Mutating a minibinder against an alphaproteobacterial chemotaxis protein

The target is a chemotaxis protein from Alphaproteobacteria.

Target sequence: MDAFSTDTLTGAGMGLAAAGALAGLRWLVMGKAREIDGLPAQVQALRLDLVRTGARLDRAEADIANDKAGRRAFGTVEILVSKISADIGHLSADLQKLSDRHERGNQEIWAAIDRMRGAG

Starting binder sequence: SLEERLEEIEELEKELLKKLSEAKKKDSDDPEGQQEDVKTIIKKAKKLRDLLMEFAEELEEEEE

All structures and binding outcomes here are computed predictions, not measurements.

Design 1. Q: Does mutating the binder's leucine 59 to isoleucine give a design that retains, exceeds, or falls short of the predicted binding of the starting sequence?
A: It retains it. Leucine only grazes target Val43, whereas isoleucine rests against it, and binder Leu48 gains contact with target Ile88. Exchanging hydrophobic side chains of equal size seems to matter little here. The starting binder remains the parent sequence.

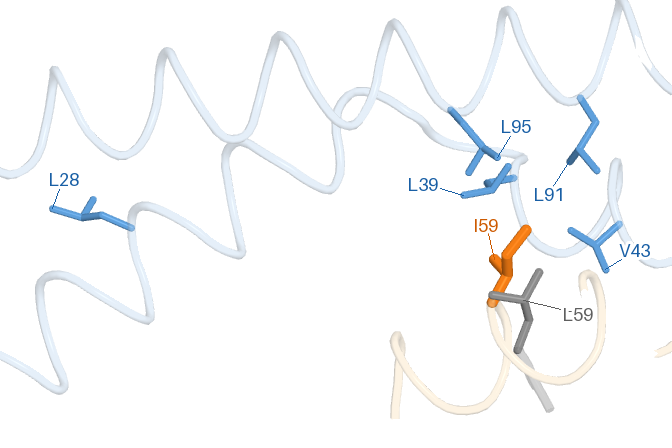
Leucine 59 (gray) to isoleucine (orange), with target residues in blue, including Leu39, Val43 and Leu91. These views use one predicted model apiece and draw its polar contacts as dashes; the description keeps to bonds found in a majority of the models.

Design 2. Q: Is predicted complex formation favoured or disfavoured by mutating glutamine 34 to phenylalanine?
A: Favoured. Glutamine hardly reaches target Ala69, Arg71 and Phe74, while phenylalanine settles against Ala69 and Phe74. An aromatic ring probably covers this nonpolar patch better than a polar amide does, although contacts also shift elsewhere. The mutation joins the parent sequence.

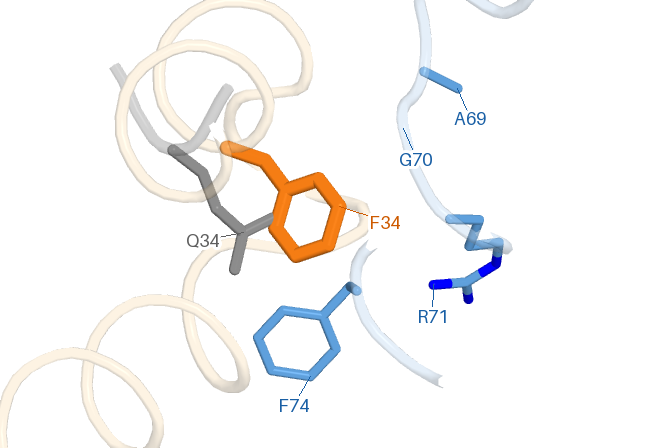
Glutamine 34 to phenylalanine, beside target Ala69, Gly70, Arg71 and Phe74.

Design 3. Q: Tell me plainly, does mutating glutamate 7 to lysine, lysine 24 to arginine and glutamine 35 to lysine help or harm predicted binding?
A: It helps greatly. Position 7 has no stable target contact before or after. Arg24 keeps the salt bridge to target Glu78 but loses contact with Phe74. Lys35 still lies against target Ile64, and hydrogen-bonds to the backbone of Ile64 and Asp67 instead of Lys68. Binder Glu57 also gains a salt bridge to target Arg47. Lysine's amine suits exposed backbone oxygens, but no single mutation can be credited. All three are carried forward.

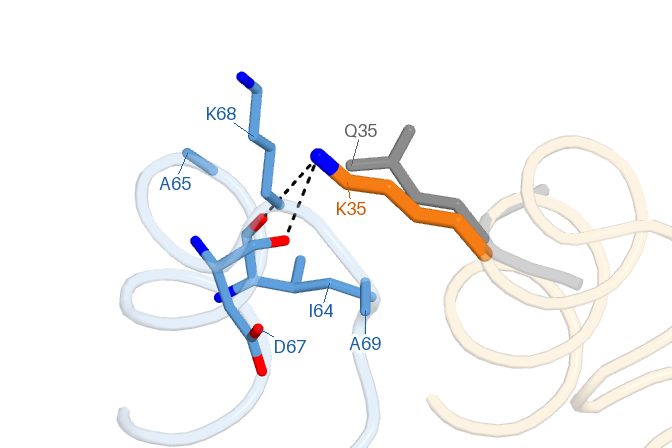
Glutamine 35 to lysine, beside target Ile64, Asp67 and Lys68.

Design 4. Q: Does the lysine 39 to serine variant retain, exceed, or fall short of the modelled binding of the parent sequence?
A: It falls short. Lys39 leans on target Ile64, which serine scarcely reaches. The hydrocarbon stem of lysine probably supplies nonpolar contact that a short polar side chain cannot. Lys39 stays.

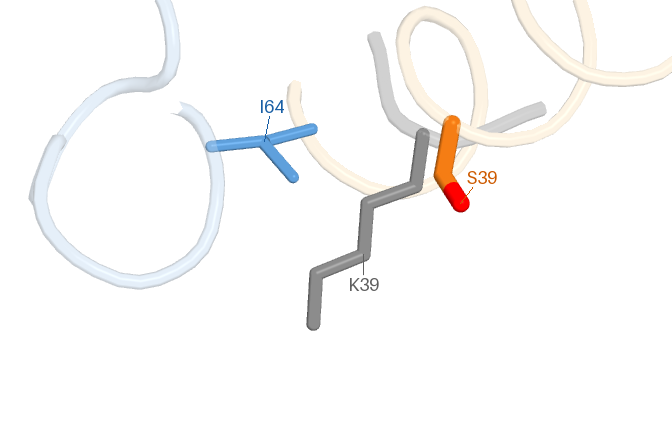
Lysine 39 to serine, beside target Ile64.

Design 5. Q: Is complex formation expected to be favoured or disfavoured by mutating leucine 52 to isoleucine?
A: Strongly disfavoured. Both side chains meet target Leu50 and Ile88. Elsewhere, binder Ala56 loses target Arg47 and binder Leu59 gains target Leu39. These contacts do not explain so large a drop. Isoleucine branches closer to the backbone and may fit this helical site less well. Leu52 stays.

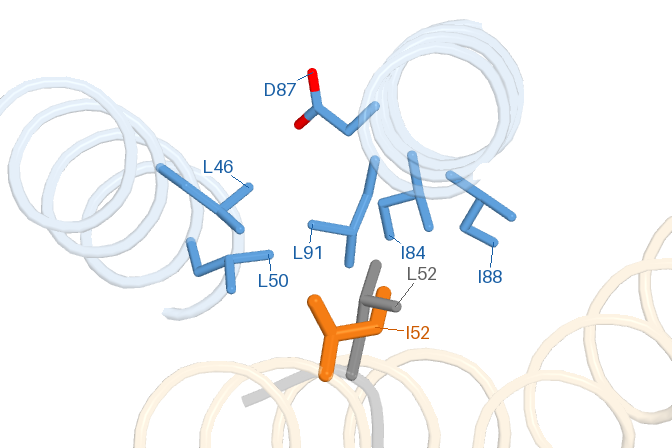
Leucine 52 to isoleucine, among target Leu46, Leu50, Ile84 and Ile88.

Design 6. Q: Plainly put, does mutating arginine 24, valine 38 and lysine 39 all to tyrosine help or harm predicted binding?
A: It harms it severely. No reliable bound arrangement emerges, so the new contacts are unknown. In the parent sequence, Arg24 pairs with target Glu78, Val38 nestles among target Ile64, Ala73 and Phe74, and Lys39 also meets Ile64. Losing the charge pair or crowding the valine's site could be responsible, but the effects cannot be separated. None is kept.

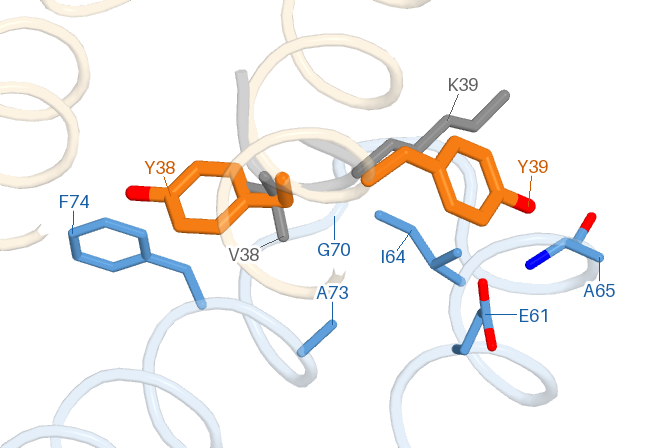
Valine 38 and lysine 39 to tyrosine, laid onto the parent's pose near target Ile64, Ala73 and Phe74.

Design 7. Q: Does the phenylalanine 34 to tryptophan variant retain, exceed, or fall short of the computed binding of the parent sequence?
A: It falls far short. Phe34 contacts target Ala69, Gly70, Arg71 and Phe74, of which tryptophan keeps only Phe74. Binder Val38 loses target Ala73, and binder Lys35 trades its hydrogen bond to the backbone of target Asp67 for a salt bridge. The larger ring appears to fit poorly against the target loop. Phe34 stays.

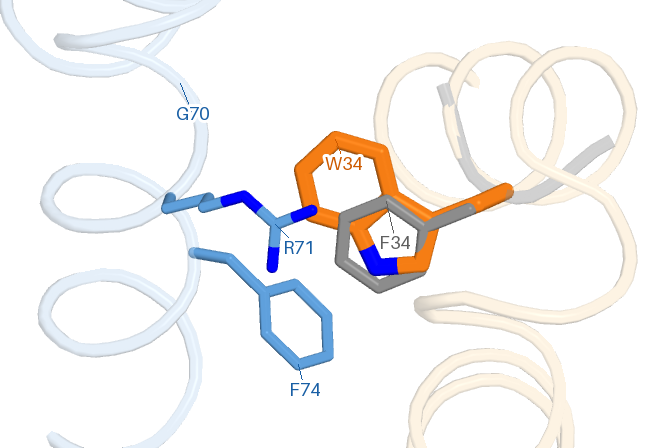
Phenylalanine 34 to tryptophan near target Gly70, Arg71 and Phe74, with the parent laid onto the new pose.

Design 8. Q: Is modelled complex formation favoured or disfavoured by mutating glutamate 63 to phenylalanine?
A: Favoured. Glutamate lies against target Leu39 and Pro40, and phenylalanine keeps both while adding Leu28 and Val43. All are nonpolar, so a hydrophobic ring probably suits them better than a carboxylate. Binder Glu57 also nestles against target Arg47. Phe63 enters the parent sequence.

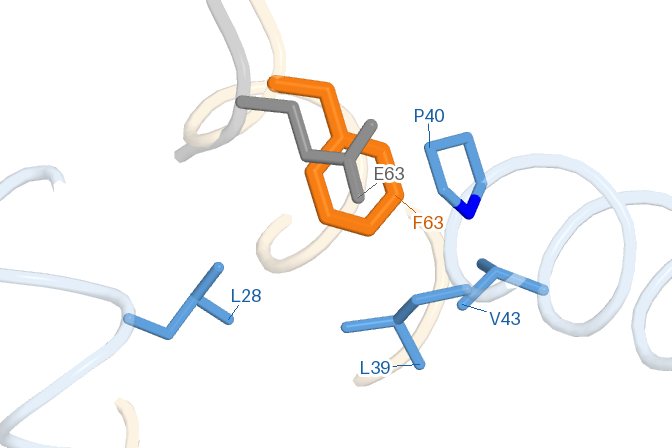
Glutamate 63 to phenylalanine near target Leu28, Leu39, Pro40 and Val43, with the parent laid onto the new pose.

Design 9. Q: Tell me plainly, does mutating arginine 24 to lysine, alanine 56 to glutamate and leucine 59 to isoleucine help or harm expected binding?
A: It harms it greatly. Each position keeps its target partners: Phe74 and Glu78 for 24, Arg47 for 56, and Leu91 for 59. However, binder Met53 loses target Arg47 and Val51, and binder Glu57 no longer lies snugly against Arg47. The larger Glu56 may disturb its neighbours, though it is never tested alone. The parent sequence is unchanged.

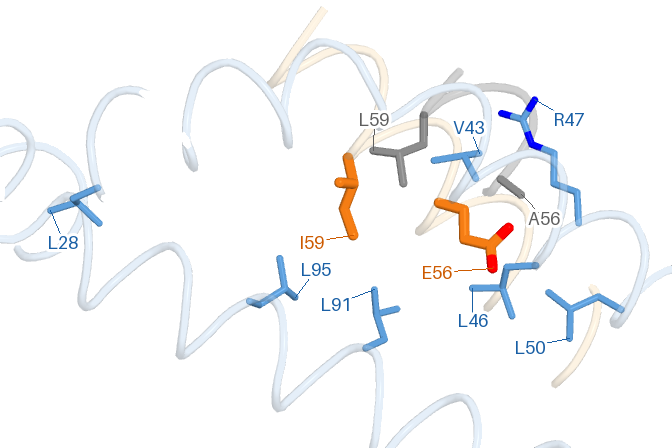
Alanine 56 to glutamate and leucine 59 to isoleucine, near target Val43, Arg47 and Leu91.

Design 10. Q: With leucine 6 to phenylalanine, aspartate 27 to glutamate and lysine 35 to serine, does the design retain, exceed, or fall short of the predicted binding of the parent sequence?
A: It retains it. Phe6 keeps target Leu22 and adds Ala21, Leu25 and Ser92. Glu27 preserves the salt bridge to target Arg71 and also lies along that residue. Ser35 gives up target Ile64 and the hydrogen bond to Asp67. Gains and losses may cancel, and none of the mutations is kept.

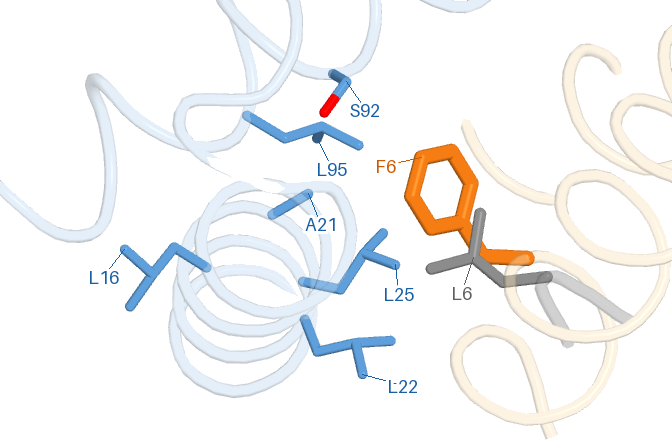
Leucine 6 to phenylalanine, near target Ala21, Leu22, Leu25 and Ser92.

Design 11. Q: Is predicted complex formation favoured or disfavoured by mutating lysine 35 to alanine?
A: Disfavoured. Lysine rests on target Ile64 and hydrogen-bonds to the backbone of Asp67, whereas alanine only brushes Ile64, Lys68 and Ala69. This lone mutation suggests that lysine's reach, its amine, or both contribute. Lys35 stays.

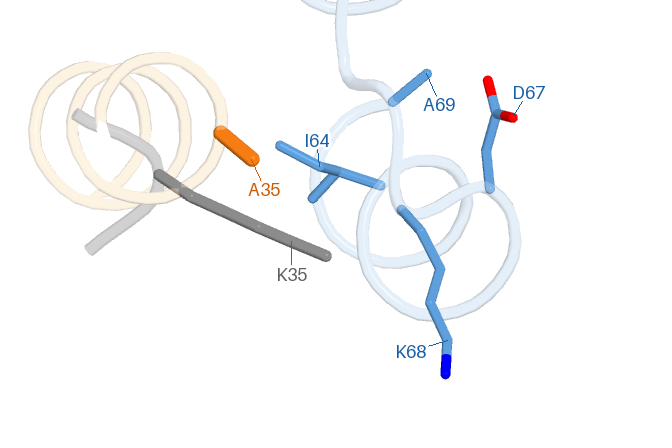
Lysine 35 to alanine, beside target Ile64, Asp67, Lys68 and Ala69.

Design 12. Q: In plain terms, does mutating lysine 35 to aspartate, methionine 53 to tryptophan and glutamate 62 to tryptophan help or harm computed binding?
A: It harms it badly. Asp35 loses target Ile64 and Asp67, and Trp62 leaves target Leu28, merely skimming Leu98. Trp53 keeps methionine's target partners, Arg47, Leu50 and Val51, but binder Arg49 loses its hydrogen bond to the Leu50 backbone. A short, negative residue at 35 plausibly suits the loop poorly, though either tryptophan may share the blame. All three are dropped.

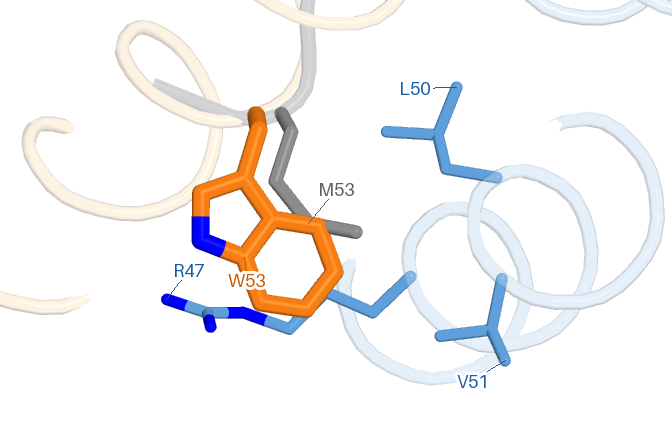
Methionine 53 to tryptophan, beside target Arg47, Leu50 and Val51.

Design 13. Q: Does the arginine 49 to glutamine variant retain, exceed, or fall short of the expected binding of the parent sequence?
A: It falls short. Both residues lie against target Leu50 and hydrogen-bond to its backbone. Glutamine replaces arginine's close fit over target Gly54 with another backbone hydrogen bond, and binder Met53 loses target Val51. Covering this helix surface may be worth more than the extra bond. Arg49 stays.

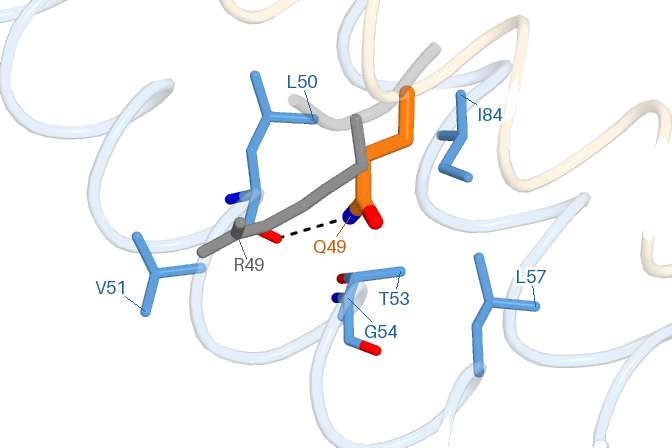
Arginine 49 to glutamine, near target Leu50, Val51 and Gly54.

Design 14. Q: Is computed complex formation favoured or disfavoured by mutating leucine 17 to lysine?
A: Neither; it is essentially unaffected. Leucine touches target Leu9, while lysine instead hydrogen-bonds to target Ser85. A polar contact apparently makes up for a nonpolar one. The parent sequence keeps Leu17.

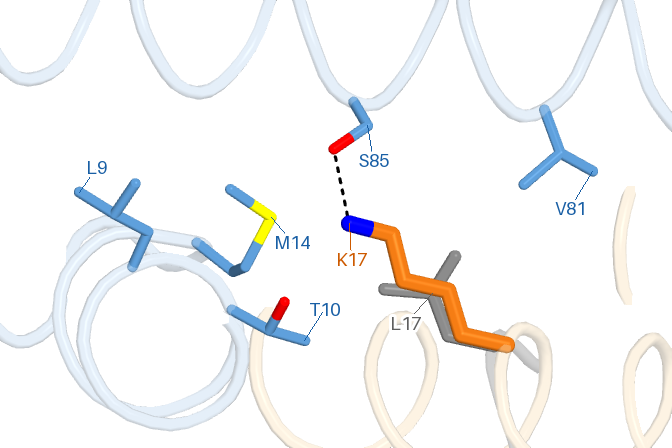
Leucine 17 to lysine, near target Leu9, Val81 and Ser85.

Design 15. Q: Tell me plainly, does mutating arginine 24 to lysine, lysine 35 to leucine and phenylalanine 63 to asparagine help or harm modelled binding?
A: It harms it greatly. Lys24 keeps target Phe74 and Glu78, but Leu35 only grazes target Ile64 and loses the hydrogen bond to Asp67. Asn63 holds target Leu39 while giving up Leu28, Pro40 and Val43. Binder Arg49, Met53 and Glu57 also lose contacts. Designs 8 and 11 make positions 63 and 35 the likely causes, in unknown proportion. Nothing is carried forward.

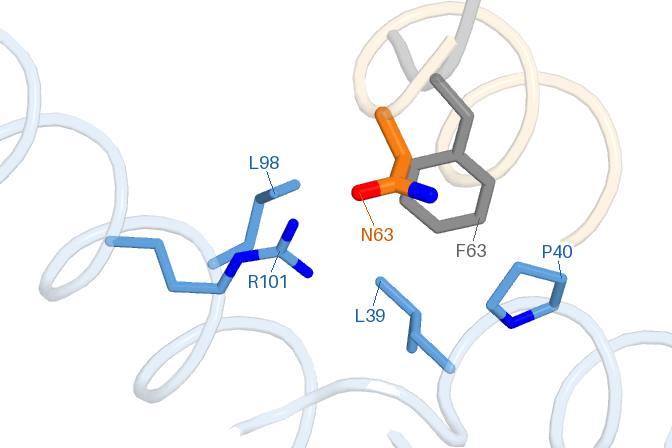
Phenylalanine 63 to asparagine near target Leu39 and Pro40, with the parent laid onto the new pose.

Design 16. Q: Does the leucine 59 to phenylalanine variant retain, exceed, or fall short of the predicted binding of the parent sequence?
A: It falls short. Leucine meets target Leu91, whereas phenylalanine turns to target Leu39 and Val43, both of which binder Phe63 then loses. The two rings seem to compete for one patch. Leu59 stays.

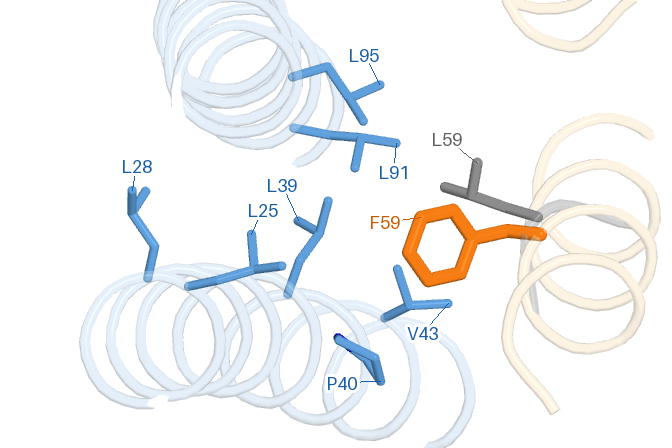
Leucine 59 to phenylalanine, among target Leu28, Leu39, Val43 and Leu91.

The best overall is design 8, predicted to bind far better than the start. It carries glutamate 7 to lysine, lysine 24 to arginine, glutamine 34 to phenylalanine, glutamine 35 to lysine and glutamate 63 to phenylalanine.

Final binder sequence: SLEERLKEIEELEKELLKKLSEARKKDSDDPEGFKEDVKTIIKKAKKLRDLLMEFAEELEEEFE

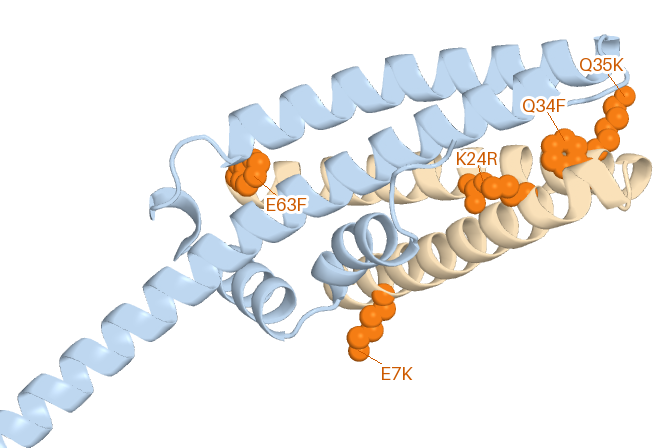
The final complex, with the target pale blue, the binder pale orange and side chains that differ from the start as orange spheres.

Against this target, the predictions favour a phenylalanine near each end of the binder's second helix: at 34, against target Phe74 and the adjoining loop, and at 63, against target Leu28, Leu39, Pro40 and Val43. Between them, they favour leucine at 52, meeting target Leu50 and Ile88, and long basic side chains: lysines at 35 and 39 by target Ile64, and arginine at 49 over target Leu50 and Gly54. The best model also pairs binder Arg24, Asp27, Lys46 and Glu60 with target Glu78, Arg71, Glu61 and Arg47 respectively, though no design isolates these salt bridges.

The predictions tolerate lysine at 17 and, in the starting binder, isoleucine at 59. They disfavour extra bulk at 34 or 59, isoleucine at 52, and shortening 35, 39 or 49 alone. Tyrosine at 38, tryptophan at 53 and glutamate at 56 are suspect, but fare poorly only alongside other mutations, having never been tried singly.